# Shaping a nanobody against thymidylate kinase

## The starting design

The starting design is a nanobody (VHH) that reaches a thymidylate kinase from Gemmataceae with all three CDR loops and part of its framework.

Target sequence: MFFSLDGLDGTGKSTQCRLLVDWLNATGYPATGCIDPGGTELGAKIRSLLLDNRQQMHVRTEALLFMASRAELVETVIRPALEAGRIVISDRYLLANVVYQGHAGDLDPDALWSIGSFSTHGMNPDHIFLLDLPSDQAHQRLVRPHDRMEAKGSTFRERVRQGFLREASRRPDQITIVDASAEIDVVFANLQQLIRPFLER

Starting binder: EVQLVESGGGLVQPGGSLRLSCAASGFTISYYAMSWVRQAPGKGLEWVSYISRGGITINYADSVKGRFTISRDNSKNTLYLQMNSLRAEDTASYYCAREGSELSPEIVWGQGTLVTVSS

In silico complex, binder last:
Amino acid sequence: MFFSLDGLDGTGKSTQCRLLVDWLNATGYPATGCIDPGGTELGAKIRSLLLDNRQQMHVRTEALLFMASRAELVETVIRPALEAGRIVISDRYLLANVVYQGHAGDLDPDALWSIGSFSTHGMNPDHIFLLDLPSDQAHQRLVRPHDRMEAKGSTFRERVRQGFLREASRRPDQITIVDASAEIDVVFANLQQLIRPFLER
Amino acid sequence: EVQLVESGGGLVQPGGSLRLSCAASGFTISYYAMSWVRQAPGKGLEWVSYISRGGITINYADSVKGRFTISRDNSKNTLYLQMNSLRAEDTASYYCAREGSELSPEIVWGQGTLVTVSS
Repeated sequence: MFFSLDGLDGTGKSTQCRLLVDWLNATGYPATGCIDPGGTELGAKIRSLLLDNRQQMHVRTEALLFMASRAELVETVIRPALEAGRIVISDRYLLANVVYQGHAGDLDPDALWSIGSFSTHGMNPDHIFLLDLPSDQAHQRLVRPHDRMEAKGSTFRERVRQGFLREASRRPDQITIVDASAEIDVVFANLQQLIRPFLER
Repeated sequence: EVQLVESGGGLVQPGGSLRLSCAASGFTISYYAMSWVRQAPGKGLEWVSYISRGGITINYADSVKGRFTISRDNSKNTLYLQMNSLRAEDTASYYCAREGSELSPEIVWGQGTLVTVSS
């Protein structure tokens, strides 16, 4: 079984991924977490390029670097883990590429889905959990510490959120929206409830 | 060092016009989405206008549609906000903002420039 968690920064994706992996391992389901981009030696170098402000790049180059990191992650981490009978939980995957570089980045989302299918050799999550909260709440966690903001989140971040919601509406059987405004423990309990039916298969 | 410096604010009568400029240094403006954000006295921040990194997508708050125009000049590394038909409710500090990215979500803020619309 392969799952991914997605959403804006500030929704708790990384924390929930760690909690889910720990819970699955503790309850007799061998599980591995991974991060996209990164998660391999090559992927870490690609992530460093994407993070380096001195490596400014066109959005098309950016999108392809994310795809390259994911291609390596799939073949060297995800596929071997799944073939060994382990559950994989990814902190982001192809959906984030489509949303950030497509919906919010002016590239064609359908083209990115197509390129992503090639890049991953058709490796898709069995289910995607989209952690969602209003972008102003997520934005407030990311602004300067002394800023007393009551404003809505940025236009860019709202476009990202709407991109995620749009893709979820297009794929209701594959993407479940999870309310991330609740406390960490409540969000975790909800994710456990959503995953348990897959474990019974 | 990444910096954004706004200019062009001032006092203007209702119905007047101003053009705000935001000079960017330490990065190339065309590789980032950019916004104008305002804060009226005693109020929260309001996103006023947005231009995508490719320049293809431009958005305005409903309150300024048809009156304000965002643009940029890549050769001068400068973002602009043309403000026409100004109203008293447009009185605010106006900030230039470099939007975040997927891996670096933090916004870079300018220092702001005050626009006062008063009879």

Numbering runs sequentially along each chain, rather than by an antibody scheme. In CDR1, Y31 lies against target Q56, M57 and H58. In CDR2, Y50 covers target T155, F156 and R159, S52 hydrogen-bonds to target D106, and R53 pairs with target E62. CDR3 places E102 beside target R92 and L103 among target P37, R47, L50, L51 and F66.

Every structure and outcome here is a computed prediction, not a laboratory measurement. Each variant makes one binder replacement in the parent sequence, the best design up to that point, and is compared with it.

## Around the CDR loops

G54L is predicted to improve binding. The CDR2 glycine only grazes target D106, whereas leucine rests against target H58, V59 and D106. The backbones of binder residues 53 and 54 also gain hydrogen bonds to D106, although binder T57 loses its own. Leucine probably helps by covering surface that glycine leaves bare. This variant becomes the parent sequence.

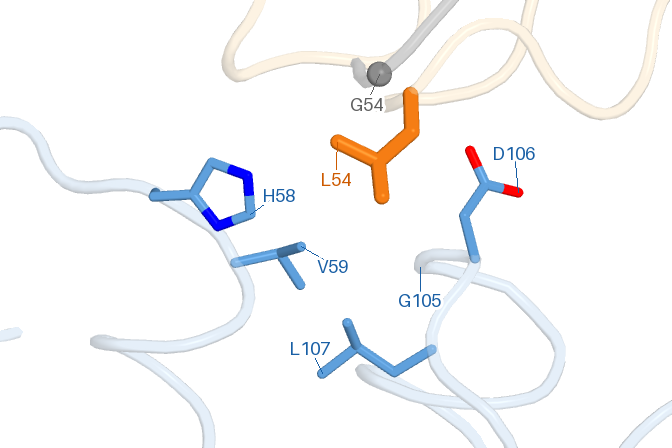
G54L near target H58, V59 and D106, with the old side chain gray, the new one orange and target residues blue. In every panel, a dashed line is a polar contact in that particular model; the text follows the consensus of the predictions, so the two can differ.

As a result of S101T, predicted affinity holds about steady. This CDR3 serine skims target F156, and threonine merely brushes F156 and E62. Its extra methyl group finds no substantial contact, and serine stays.

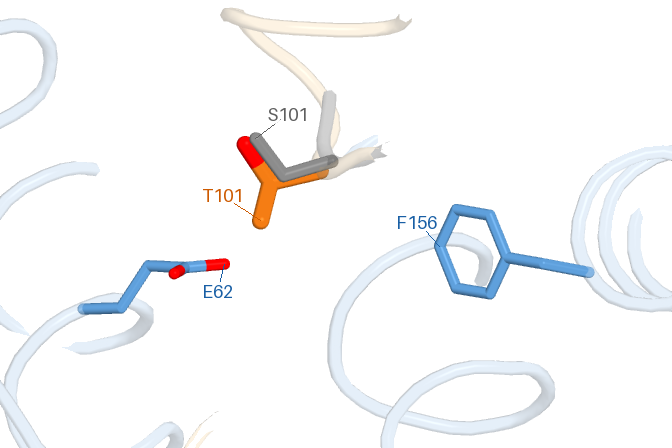
S101T beside target E62 and F156.

Swap in Y50K and the modelled binder ends up far weaker. The CDR2 tyrosine spans target T155, F156 and R159. Lysine keeps only R159 and brings a positive charge close to that arginine. Lost ring contact and repulsion probably outweigh a new salt bridge between binder E99 and R159. Tyrosine is retained.

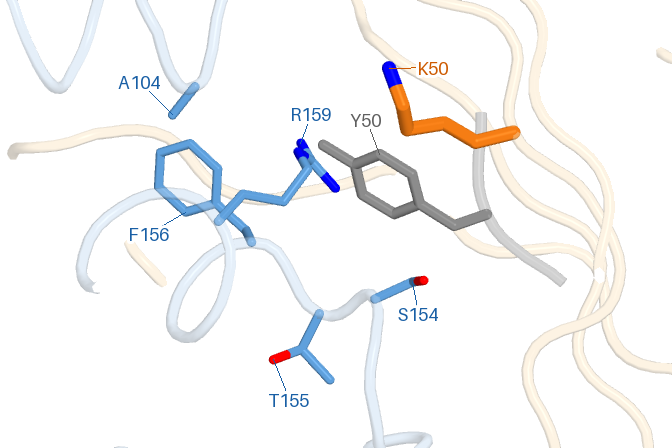
Y50K with target T155, F156 and R159.

With T28G, affinity is expected to stay roughly where it is. This CDR1 position hydrogen-bonds to target Q56 through its backbone, which glycine can do as well as threonine. Binder G26 loses its bond to Q56 at no evident cost. The parent sequence is unchanged.

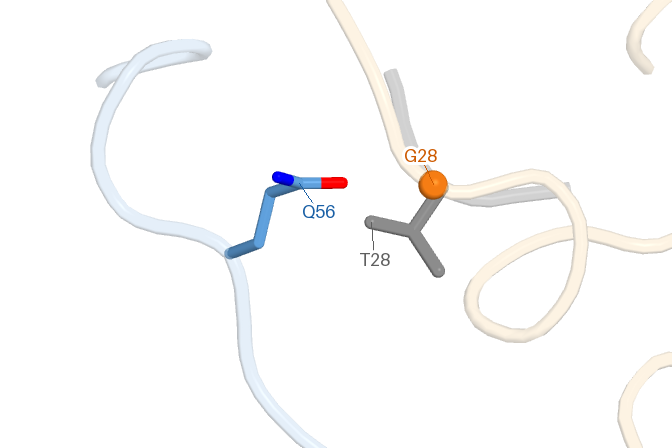
T28G next to target Q56.

Should E99L be adopted, the model has the target held more weakly. Both side chains at this CDR3 position touch target F156, but with leucine, binder Y50 loses contact with that ring. That loss, or removing a negative charge in the vicinity of target R159, may be responsible, though the contacts do not settle it. Glutamate stays.

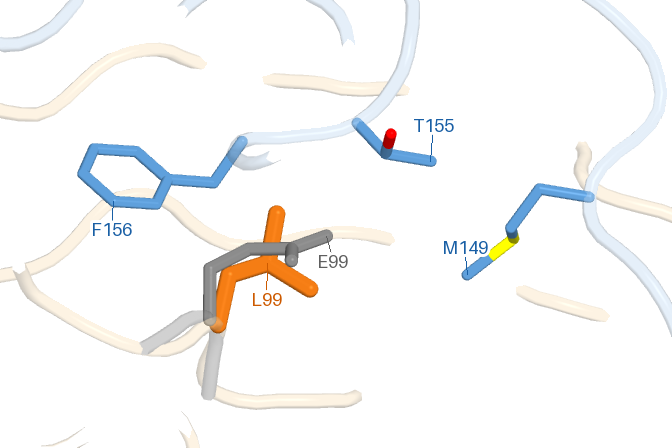
E99L near target M149, T155 and F156.

## CDR2 and target D106

S52H is predicted to weaken binding greatly. Histidine preserves serine's hydrogen bond to target D106 and adds contact with target A104 and D106. Nearby, binder R53 loses its backbone bond to D106, while binder T57 leaves target R159 and bonds to D106. The bulky ring seems to disturb a loop that fits well around serine, which is kept.

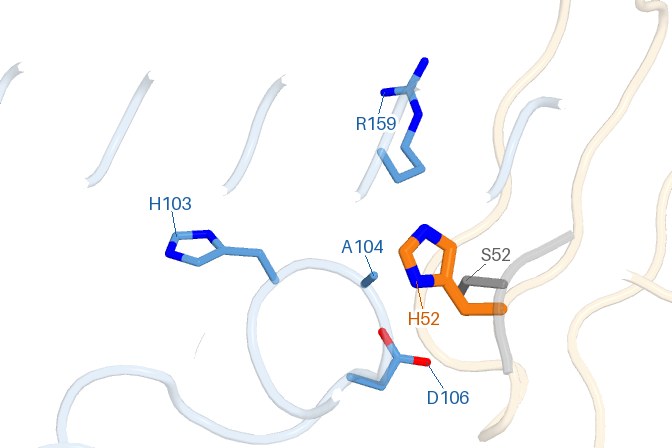
S52H beside target A104, D106 and R159.

As a result of R53Y, computed affinity decreases. Arginine touches target V59, forms a salt bridge with target E62 and bonds through its backbone to D106. Tyrosine lies against target V59, G105 and F156 but makes neither polar interaction. Broader contact apparently cannot replace them, so arginine remains.

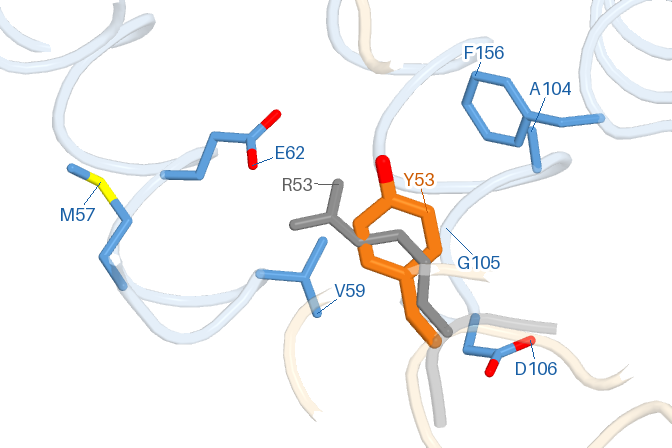
R53Y among target V59, E62, G105, D106 and F156.

Swap in L54Y and the prediction is a weaker binder. Tyrosine meets the same target residues as leucine, H58, V59 and D106, and adds a hydrogen bond to H58. However, the backbone bonds from binder residues 53 and 54 to D106 disappear. They are also absent with glycine, suggesting that leucine is the right size to seat the loop. Leucine stays.

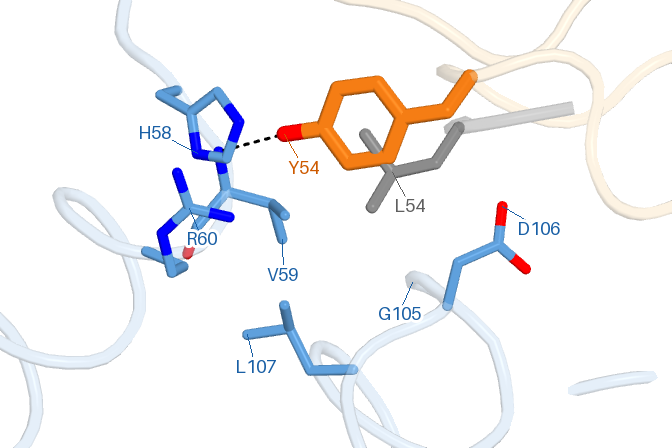
L54Y against target H58, V59 and D106.

With I56V, affinity is expected to remain about the same. Valine is one carbon shorter than isoleucine yet still leans on target D106, so that carbon seems dispensable. The parent sequence keeps isoleucine.

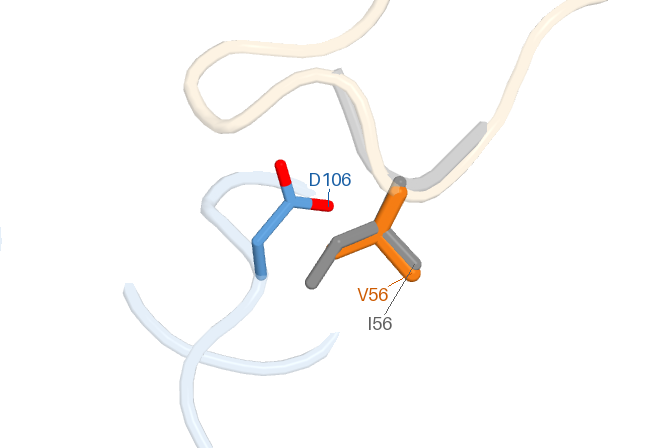
I56V alongside target D106.

## CDR1 and CDR3

Should T28I be adopted, the target is predicted to be held about as tightly. Isoleucine retains the backbone bond to target Q56 and adds side-chain contact with it, while binder G26 loses its bond there. Since glycine, threonine and isoleucine fare alike, the backbone appears to do the work. Threonine remains.

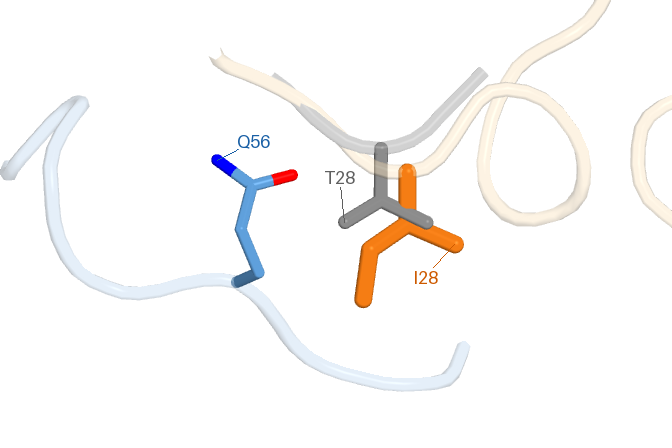
T28I next to target Q56.

E102V sharply weakens predicted binding. This CDR3 glutamate sits against target F66 and Y100, forms a salt bridge with target R92 and hydrogen-bonds to target Q101. Valine keeps the aromatic neighbours but can satisfy neither polar partner. The pocket seems to need the carboxylate as well as the carbon chain, and glutamate is retained.

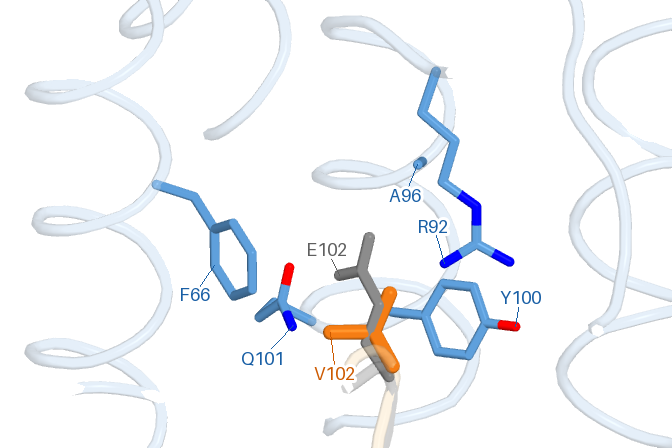
E102V among target F66, R92, Y100 and Q101.

As a result of F27Q, predicted affinity increases. The CDR1 phenylalanine hardly reaches target Q56, whereas glutamine settles against target N53. Binder G26 and T28 give up their backbone bonds to Q56, T28 bonds backbone to backbone with N53, and both T28 and binder S30 come to rest on Q56. A flexible, polar side chain may let CDR1 fit this polar target loop more closely. This variant becomes the parent sequence.

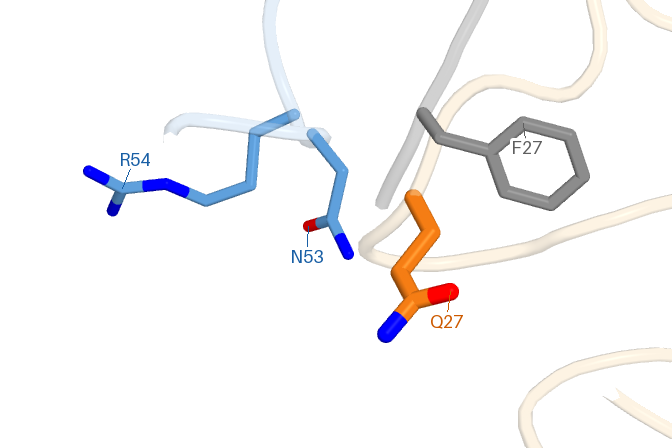
F27Q near target N53 and R54, with the old binder laid onto the new pose.

Swap in I107V and the modelled binder performs much like the parent sequence. Isoleucine in CDR3 touches target E150, while the shorter valine has no lasting contact. That touch appears to contribute little, and the replacement is not carried forward.

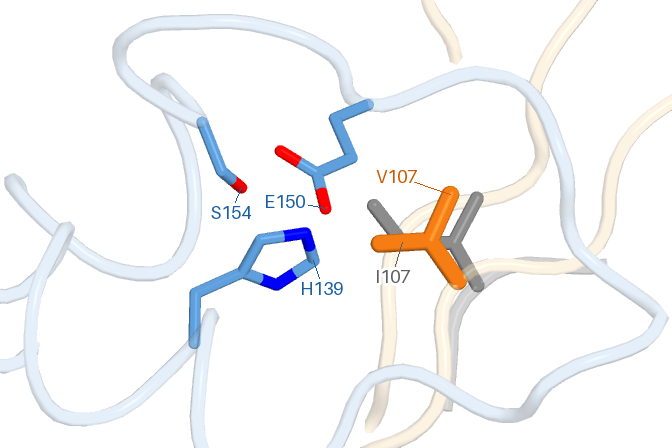
I107V with target H139, E150 and S154.

## Along CDR2 and CDR1

With N59F, affinity is expected to stay roughly level. The CDR2 asparagine only brushes target T155, and the phenylalanine ring finds no steady partner. Elsewhere, binder W47 gains contact with target G153 and S154 while binder T57 loses a hydrogen bond to target R159, among other shifts with no clear net effect. Asparagine stays.

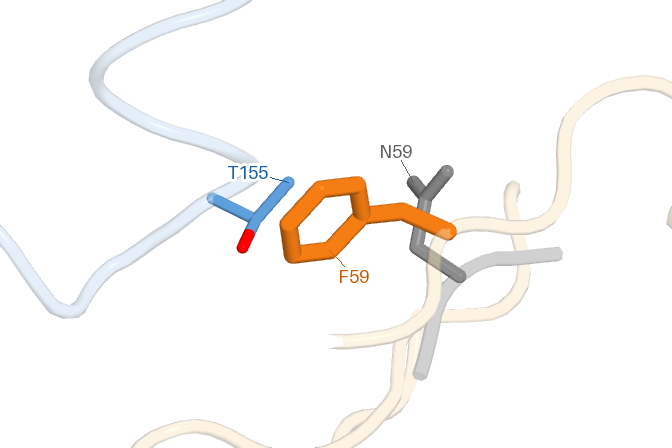
N59F near target T155.

Should G55L be adopted, the target is predicted to be held far more weakly. Glycine lies at the edge of target D106, and leucine makes no stable contact at all. The whole binder shifts, separating its T28 from target N53, S30 from Q56 and A33 from F156. Glycine probably permits a CDR2 turn that leucine strains, and it is kept.

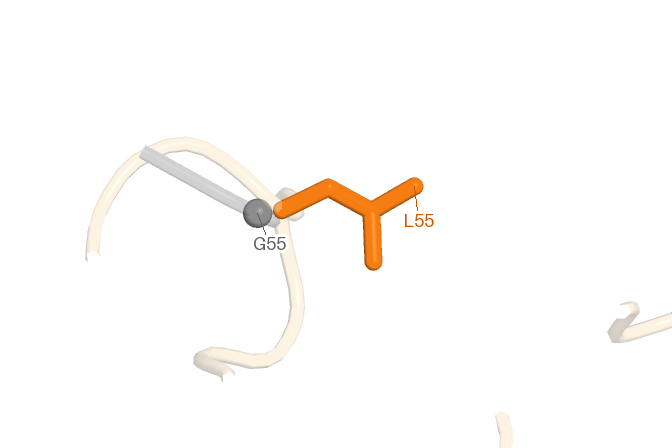
G55L, with no target residue close enough to be drawn.

S30G has little effect on predicted binding. The CDR1 serine touches and hydrogen-bonds to target Q56, which glycine scarcely reaches. The lost bond seems worth little, perhaps because water can replace it. The parent sequence keeps serine.

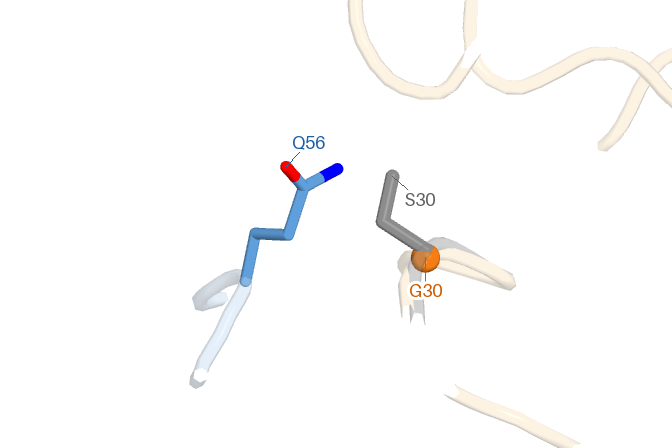
S30G beside target Q56.

As a result of N59L, computed affinity is largely unchanged. Leucine grazes target T155 just as asparagine does, and binder W109 loses contact with target H146. As with phenylalanine, a hydrophobic side chain appears to find little to cover here. Asparagine remains.

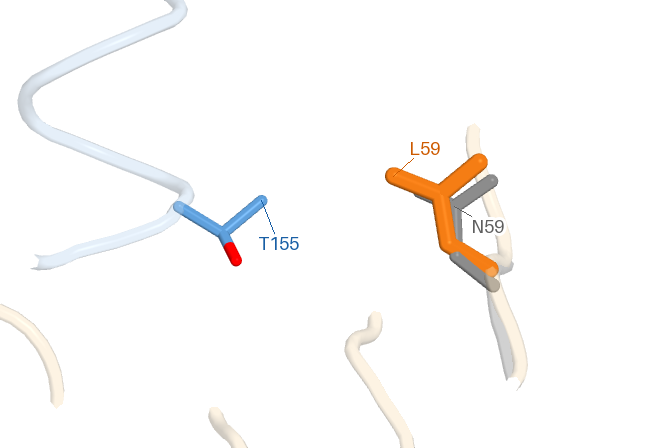
N59L near target T155.

Swap in Y50H and the prediction is a much weaker binder. The smaller ring keeps target F156 but loses T155 and R159, and CDR1 contacts with target N53, Q56 and F156 are lost too. Histidine and lysine each cover only part of tyrosine's footprint, suggesting that its full reach matters. Tyrosine stays.

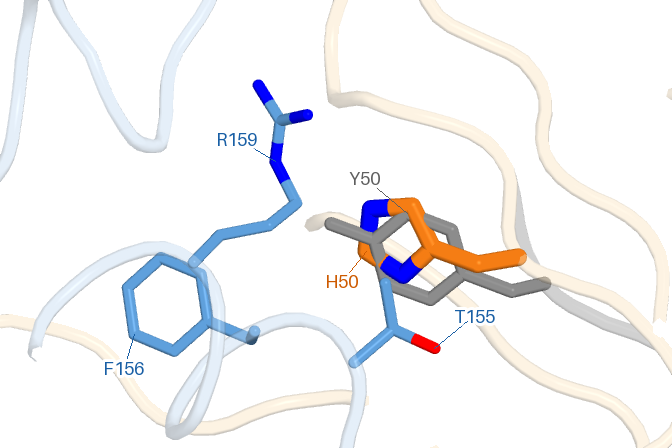
Y50H with target T155, F156 and R159.

## The resulting design

The best design combines G54L and F27Q. It is predicted to bind far better than the starting design, and its interface is modelled with confidence.

Final binder: EVQLVESGGGLVQPGGSLRLSCAASGQTISYYAMSWVRQAPGKGLEWVSYISRLGITINYADSVKGRFTISRDNSKNTLYLQMNSLRAEDTASYYCAREGSELSPEIVWGQGTLVTVSS

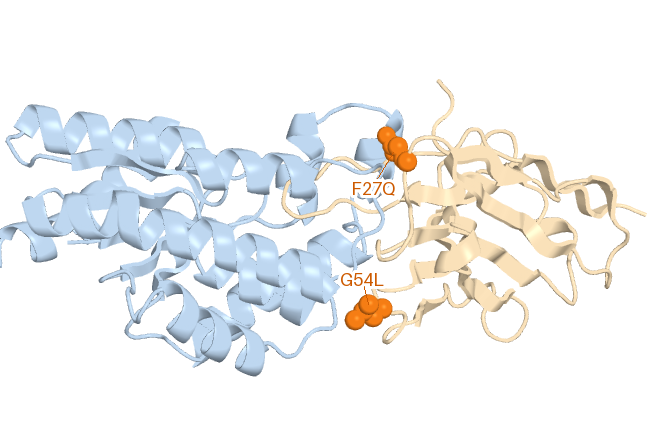
The whole final complex, with the target pale blue, the binder pale orange and side chains that differ from the start as orange spheres.

## What this target wants

The predictions favor charged side chains where the target offers a partner: binder E102 for target R92 and Q101, and binder R53 for target E62. They favor tyrosine at binder position 50, spanning target T155, F156 and R159, and glutamate over leucine at 99. Binder Y31 and L103 also make broad contacts, but neither was varied.

Around target D106, the preferred CDR2 has a small serine at 52, leucine at 54 and glycine at 55. In CDR1, glutamine at 27 is favored against target N53. Binder positions 28, 30, 56, 59, 101 and 107 tolerate the replacements tried, without clear gain.

The predictions argue against removing the paired charges, placing lysine or a smaller ring at 50, and adding bulk at 52 or 55. Even at 54, a larger ring is disfavored, probably because it costs the loop its backbone hydrogen bonds to target D106.